Q: What surface does the binder cover on this target, an exosome protein from Thermofilum?

A: The binder, a nanobody, lies across a helical stretch and the neighboring strands, where nonpolar side chains are bordered by charged and polar ones. The structures are computed, and each change in binding is a model's estimate of the interface, not a measurement.

Q: Here is the target: MELPGLKEPVRIELSCHVHATEDEQKVLRALWNVLPEHMRESGRVSVTSFKARGYYGNPILIITASVSGPEAKEVLEHLFEKLSSEDRKYLSATLNARLQGGKLYLRLNKQKAYAGVIGLSEGDDVIRVVVSFKRK

And here is the starting nanobody, numbered sequentially along its chain: QVQLVESGGGLVQAGGSLRLSCAASGSISLILRMGWYRQAPGKQRELVAAINSLGSTNYADSVKGRFTISRDNAKNTVYLQMNSLKPGDTAVYYCNLRKVVSGGIADYWGQGTQVTVSS

Folding the sequences together gives this model.
């Protein structure tokens, strides 16, 4: 499915916070479940973690996975394919609000992702997806 | 900062069985994959079996149907059940752990355990 006014994705970045009360391995699993299966062990996914502090000084780990080049399109198509018809309708209805500065911003349900289901979320505890596009 | 300790190797007759264990300790969060590689004299190290963080397994064609990889998450231990062993399975078996670190992805290796299959 092609986005209006944008051409080809050149990078997709997925990130997720690990709060102090969470199991880091489970959050990594949630993030990994969002990627197409063949990419998870291909070496084409760049993954890192970073320790930060929340508002009250509490420790937070941020896990970031990114894919650049032609594979970014494949990941985005995978996400659209796996969304429910209801989520795709909602995404279409809210698309203009999610496009800023040549980038598409999505939020995915973290708990659904842990269970292997890709779904949109409006909450704060989410998997953040940022898609960068080639400019015209 | 990750230590991998293999055990369970040894000498066995062709057709026999062995069970390898690999216990991981240290900084062992954010595991992407654990697995077993082997290296026979004069040959390159090759993948035998791997299990990823989602439980999916991958096997070399030469061991499919004979070897089974499994993982005990509570003990951070991976096992390789080796059945119907052949002389060609003779090698040093190495445990591997792949995880996310601040610099990206890191691989850790055990020191290896010898498996010798006599005819």
């Amino acid at each position: 499915m092609e986005l209006p006014g944008l051409k080809e994705p050149v990078r997709i970045e997925l990130s997720c916070h690990v709060h102090a009360t969470e199991d880091e391995q489970k959050v990594l699993r949630a993030l990994w479940n969002v990627l197409p299966e063949h990419m998870r062990e291909s070496g084409r996914v760049s993954v890192t973690s970073f320790k930060a502090r929340g508002y009250y000084g509490n420790p937070i780990l941020i896990i970031t996975a990114s894919v650049s080049g032609p594979e970014a399109k494949e990941v985005l198509e995978h996400l659209f394919e796996k969304l429910s018809s209801e989520d795709r309708k909602y995404l279409s209805a809210t698309l203009n609000a999610r496009l800023q500065g040549g980038k598409l911003y999505l939020r995915l349900n973290k708990q659904k992702a842990y269970a292997g289901v890709i779904g949109l979320s409006e909450g704060d505890d989410v998997i953040r997806v940022v898609v960068s596009f080639k400019r015209k | 900062q990750v230590q991998l300790v293999e055990s369970g190797g040894g000498l066995v007759q062709a057709g026999g069985s062995l069970r390898l264990s690999c216990a991981a300790s240290g900084s062992i969060s954010l595991i992407l994959r654990m697995g077993w590689y082997r290296q026979a004299p004069g040959k390159q190290r090759e993948l035998v079996a791997a299990i990823n963080s989602l439980g999916s397994t991958n096997y070399a064609d030469s061991v499919k149907g004979r070897f089974t990889i499994s993982r005990d998450n509570a003990k951070n231990t991976v096992y390789l059940q080796m059945n119907s062993l052949k002389p060609g399975d003779t090698a040093v078996y190495y445990c591997n752990l792949r995880k996310v670190v601040s610099g990206g992805i890191a691989d850790y290796w055990g020191q290896g355990t010898q498996v010798t299959v006599s005819s």

Where do they meet?

A: The binder's CDR1 loop sits against target E24, Q25 and L28, reaching W32, L61 and I63. CDR2 meets R29, N33, R40 and E41, while CDR3 reaches L28, V47 and T48. Each step makes one or more swaps in the incumbent, the best design so far, and is compared with it.

Q: What happens with L to K at position 54?

A: The calculation disfavors it, so the starting design remains the incumbent. Binder L54, in CDR2, rests against target R29, N33 and R40, whereas the lysine variant has no reliable pose. Leucine can lie along the carbon stems of the arginines, and a positive charge is probably unwelcome between them.

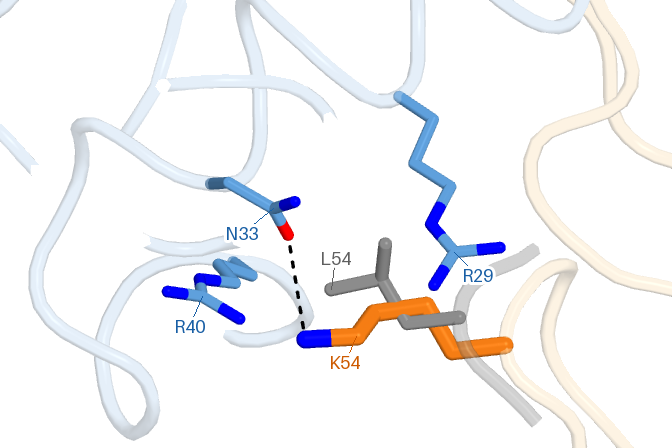
L to K at binder position 54 beside target R29, N33 and R40, with the old side chain gray, the new one orange and target residues blue. Dashes in these pictures mark polar contacts in a single prediction; only those that persist from model to model count as bonds in the text.

Q: And V to L at position 100?

A: That is predicted to bind worse and is dropped. In CDR3, V100 nestles against target L28, V47 and T48. With leucine, the model cannot place the binder with confidence. Both residues are nonpolar, so the likely issue is leucine's extra length and different branching.

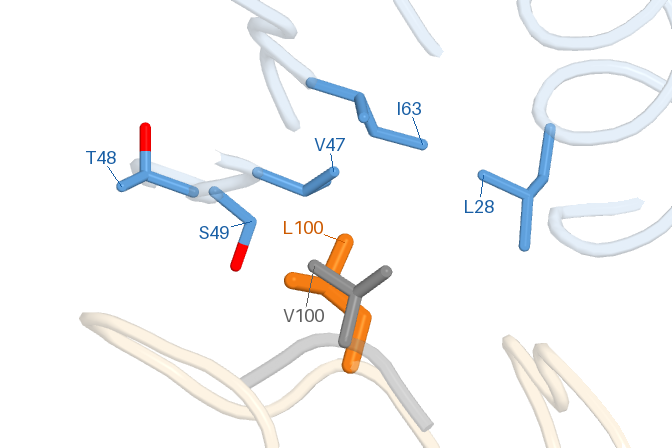
V to L at binder position 100, with target L28, V47, T48, S49 and I63.

Q: How does N to Y at position 52 fare?

A: It is predicted to stabilize the complex and becomes the incumbent. This CDR2 asparagine hydrogen-bonds to target E41, which the tyrosine only grazes, but binder L54 gains contact with target W32. The benefit may come from the loop settling differently against the helix.

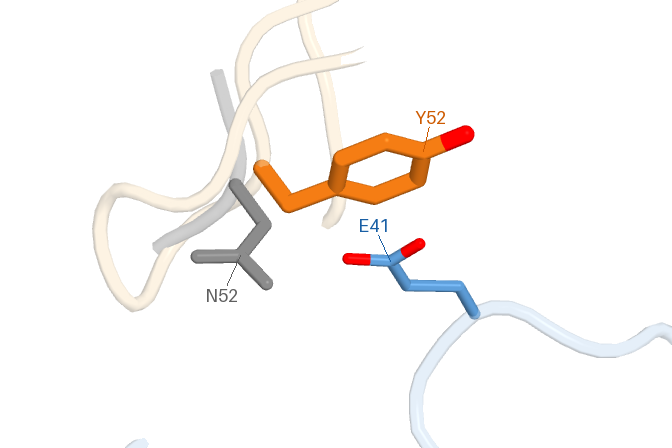
N to Y at binder position 52, with target E41.

Q: What about L to Y at position 30, I to Y at position 31, L to Y at position 54 and S to Q at position 102, together?

A: The set is predicted to be severely damaging and is discarded. In the incumbent, L30 contacts target E24, L28 and I63, and the backbones of L30 and I31 bond to Q25. L54 lies on R29, W32 and R40, and the S102 backbone bonds to T48. No dependable pose emerges for the variant. Three new rings could crowd the interface, but this step cannot single out a swap.

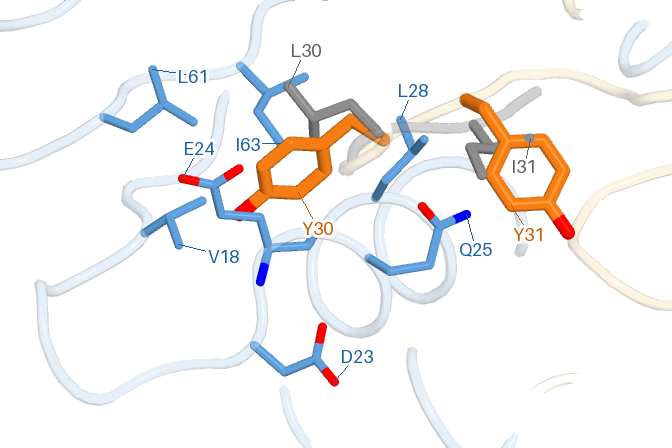
L to Y at binder position 30 and I to Y at position 31, laid onto the earlier pose, with target V18, D23, E24, Q25, L28, L61 and I63.

Q: Suppose I to Y at position 31 comes with L to Q at position 54, S to K at position 56 and V to T at position 101?

A: These are predicted to be tolerated, with no real gain, so the incumbent stays. Y31 keeps the backbone bond to target Q25 and also leans on that residue. Q54 only brushes R29 and R40, giving up leucine's packing. In CDR2, K56 trades serine's hydrogen bond to E41 for a salt bridge with E37. In CDR3, T101 keeps a backbone bond to S49 but loses one to T48. Binder S29 and L30 also shed some packing, so gains and losses may cancel.

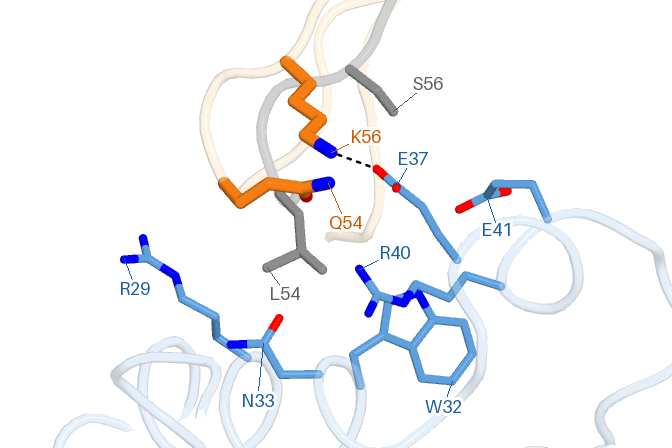
L to Q at binder position 54 and S to K at position 56, with target R29, W32, N33, E37, R40 and E41.

Q: What does S to P at position 29 do?

A: The calculation strongly disfavors it, and serine is kept. This CDR1 residue touches target E24 and hydrogen-bonds to it, while the proline variant's placement is uncertain. Proline has neither a hydroxyl nor a backbone NH to offer a carboxylate, and it may also distort the loop.

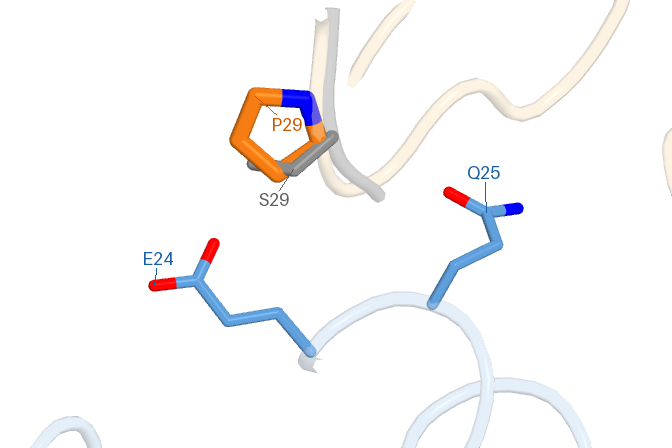
S to P at binder position 29, with target E24 and Q25.

Q: And S to W at position 56?

A: Binding is predicted to be worse, leaving the incumbent unchanged. Binder S56 hydrogen-bonds to target E41, and tryptophan yields no trustworthy pose. Since flexible lysine is accommodated here alongside other swaps, a rigid, bulky ring at this charged edge seems a likelier problem than losing the bond alone.

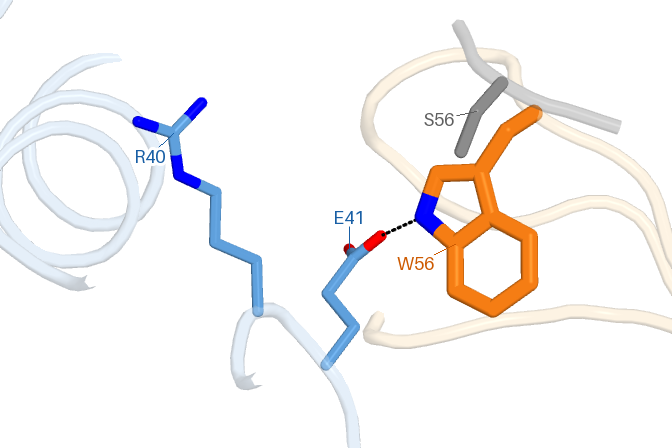
S to W at binder position 56, with target R40 and E41.

Q: How about I to F at position 105?

A: It is predicted to destabilize the complex greatly and is not kept. I105, in CDR3, sits against target V47, a pairing of two branched nonpolar side chains. The model finds no secure arrangement with phenylalanine, whose broad, flat ring perhaps fits this spot poorly.

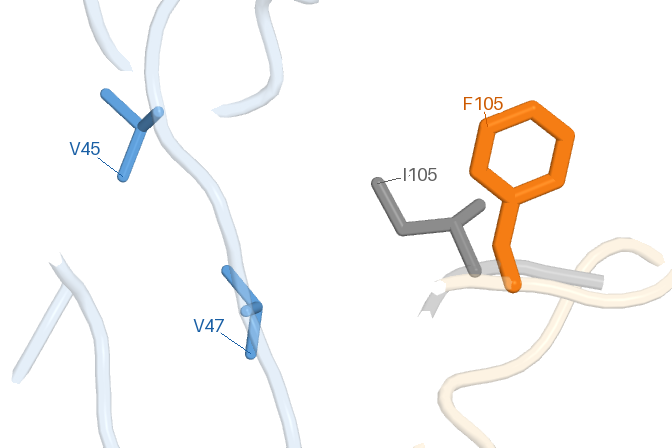
I to F at binder position 105, with target V45 and V47.

Q: What comes of S to D at position 102?

A: This variant is predicted to bind far worse, so serine stays. Binder S102, in CDR3, bonds to target T48 through its backbone, and with aspartate the docking is unresolved. Aspartate could in principle make that bond too, so the contact does not explain the result. A charge may be costly so near the strand.

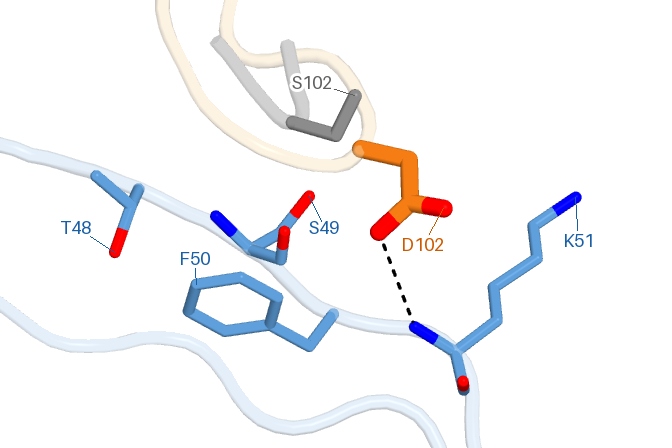
S to D at binder position 102, with target T48, S49, F50 and K51.

Q: And L to Y at position 30 by itself?

A: It is heavily disfavored by the calculation and set aside. Binder L30 fits among target E24, L28 and I63, with its backbone bonded to Q25. Tyrosine leaves no convincing pose, probably because it is too large for that space. This swap could account for the earlier result with three tyrosines, though it does not clear the other swaps there.

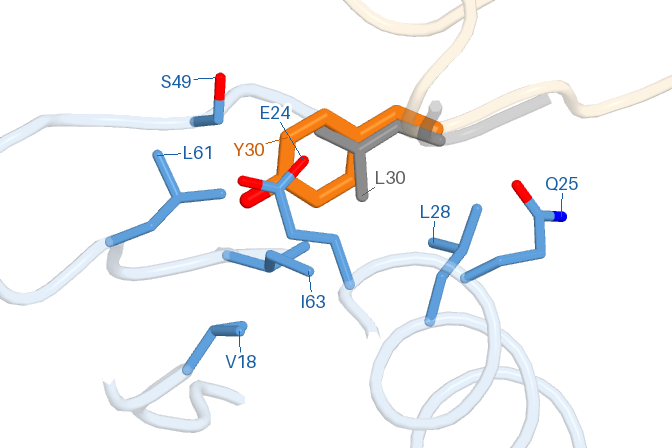
L to Y at binder position 30, laid onto the earlier pose, with target V18, E24, Q25, L28, S49, L61 and I63.

Q: What about L to I at position 30?

A: That is predicted to be damaging, though less so than tyrosine, and leucine remains. The model cannot confidently recover the packing against target E24, L28 and I63 or the bond to Q25. Isoleucine has the same size but branches nearer the backbone, which suggests that shape matters here as well as bulk.

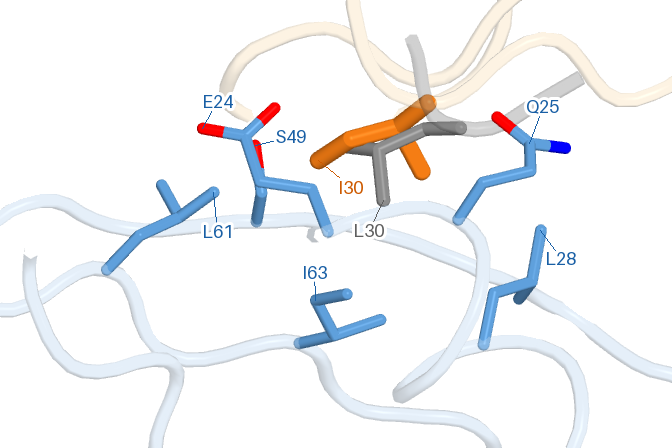
L to I at binder position 30, with target E24, Q25, L28, S49, L61 and I63.

Q: What follows from S to V at position 53?

A: The calculation strongly favors it, making this the new incumbent. Serine at this CDR2 position hardly reaches target Q25 and R29, whereas valine presses against L28, R29 and W32. Binder L32 also gains contact with V47. A nonpolar side chain plausibly covers an oily patch of helix that serine leaves underused.

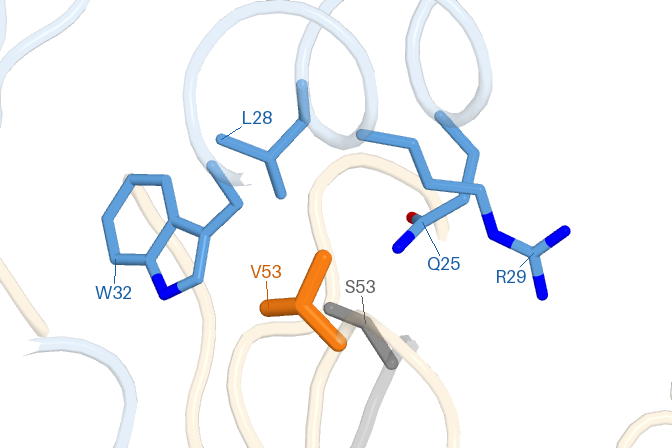
S to V at binder position 53, with target Q25, L28, R29 and W32.

Q: And I to S at position 31?

A: It is predicted to destabilize the complex and is dropped. Both residues bond to target Q25 through the backbone, so the contacts offer no explanation. A larger, less polar side chain may help hold CDR1 in shape, which would also fit the earlier tolerance of tyrosine.

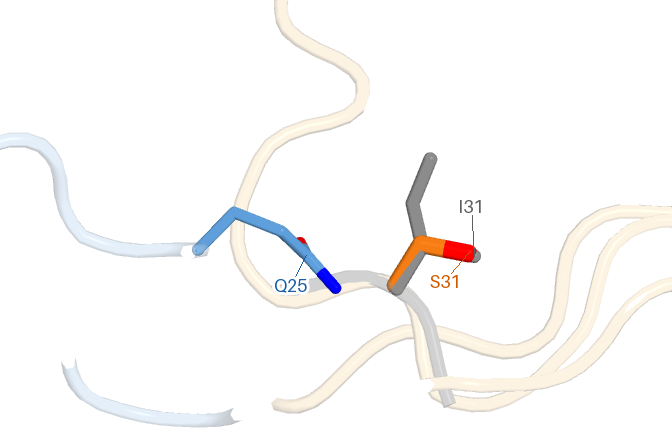
I to S at binder position 31, with target Q25.

Q: Take I to V at position 28, S to T at position 29, I to V at position 31 and V to I at position 53. What then?

A: Together they are predicted to be advantageous, and all four enter the incumbent. Binder position 28, in CDR1, has no lasting target contact either way. T29 keeps the hydrogen bond to target E24 but loses the packing, V31 keeps the backbone bond to Q25, and I53 covers L28, R29 and W32 as valine does. Binder V100 gains contact with L28 and loses S49, while L32 loses V47. Isoleucine may fill the helical patch better, but no single swap can take the credit.

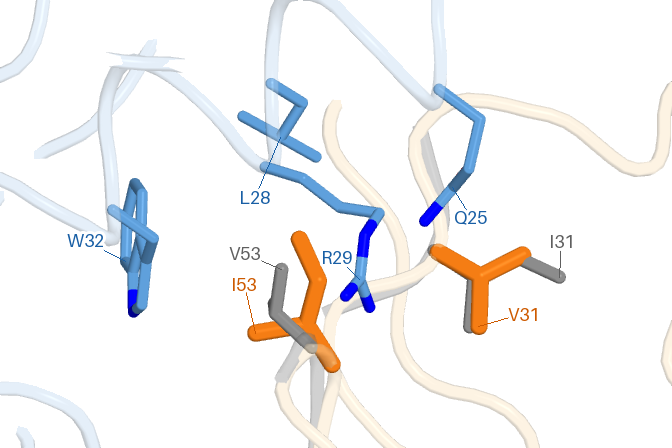
V to I at binder position 53 and I to V at position 31, with target Q25, L28, R29 and W32.

Q: How does G to P at position 104 fare?

A: The model predicts worse binding, so glycine stays. G104, in CDR3, skims target V47 and T48, while proline holds no consistent contact. Binder V101 gains a backbone bond to S49, but L30 loses contact with I63. Proline's restricted backbone may shift how the nanobody sits.

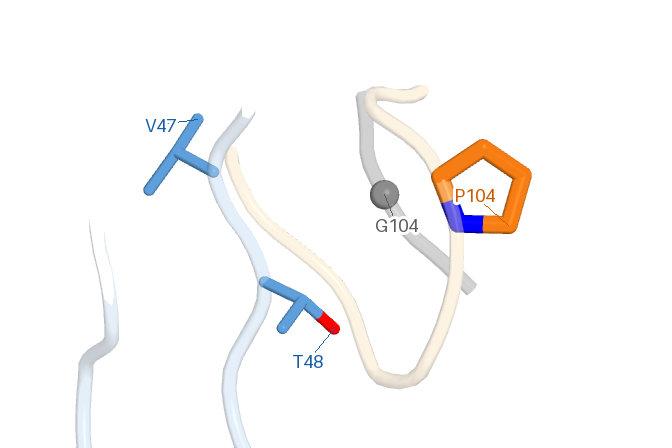
G to P at binder position 104, with target V47 and T48.

Q: And V to I at position 31?

A: The calculation is indifferent, and the incumbent keeps valine. The backbone bond to target Q25 persists with either residue. The two appear interchangeable, so valine here is unlikely to be the source of the earlier combined gain.

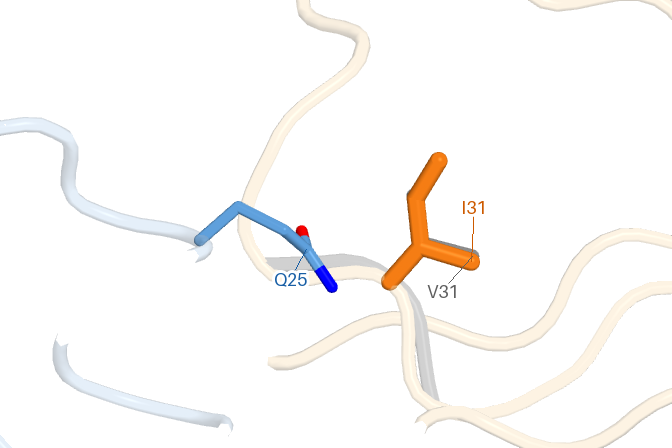
V to I at binder position 31, with target Q25.

Q: What about I to E at position 105?

A: It is predicted to be very damaging and is rejected. Glutamate still lies against target V47, and binder V101, G103 and G104 even gain backbone bonds to T48. The likely cost is a charge against a nonpolar surface, which added hydrogen bonds need not repay. With the phenylalanine result, this suggests that both shape and nonpolar character matter here.

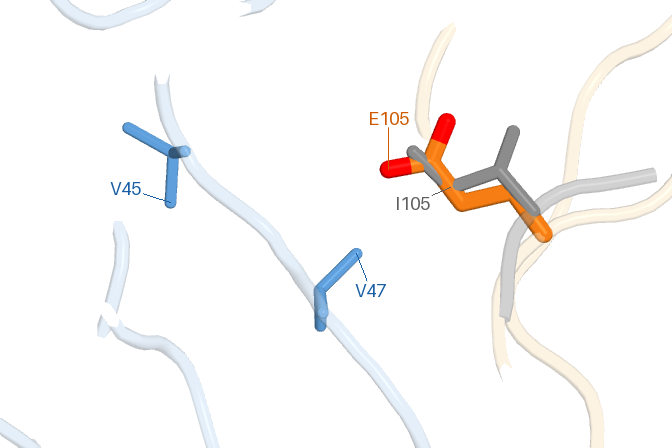
I to E at binder position 105, with target V45 and V47.

Q: Which design comes out best overall?

A: The one with V28, T29, V31, Y52 and I53. It has a confidently modelled interface and is predicted to bind far better than the start. Its sequence is: QVQLVESGGGLVQAGGSLRLSCAASGSVTLVLRMGWYRQAPGKQRELVAAIYILGSTNYADSVKGRFTISRDNAKNTVYLQMNSLKPGDTAVYYCNLRKVVSGGIADYWGQGTQVTVSS

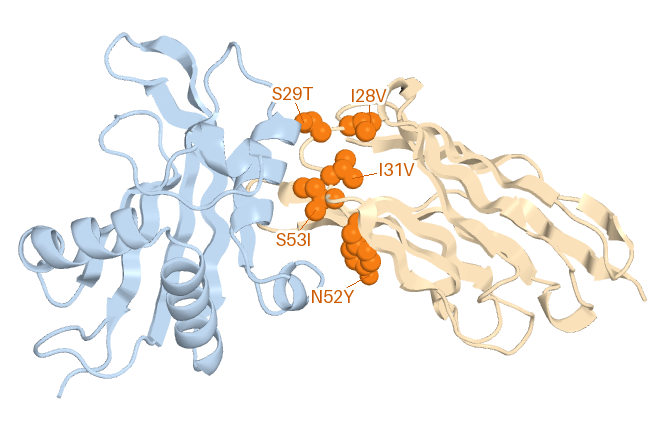
The whole final complex, with the target pale blue, the binder pale orange and side chains that differ from the start as orange spheres.

Q: So what does this target want from a binder?

A: The predictions favor closely fitted nonpolar side chains around target L28, W32 and V47. At binder position 53, that means valine or isoleucine covering L28, R29 and W32. They favor keeping leucine at 30, against E24, L28, L61 and I63, and at 54, along R29, W32, N33 and R40. On the strand side, they prefer valine at 100 and isoleucine at 105, both against V47. Binder L32 also contacts L28 and W32, though no swap tests it.

Around that core, the predictions favor serine or threonine at 29 for the bond to E24, valine or isoleucine at 31, and tyrosine at 52 and serine at 56 beside E41. Backbone bonds from binder 30 and 31 to Q25, and from 101 to S49, complete the modelled interface.

They argue against large rings at 30, 56 and 105, proline at 29 and 104, lysine at 54, acidic residues at 102 and 105, and serine at 31. Even isoleucine at 30 and leucine at 100 are disfavored, so these sites appear to want a particular shape as well as nonpolar chemistry.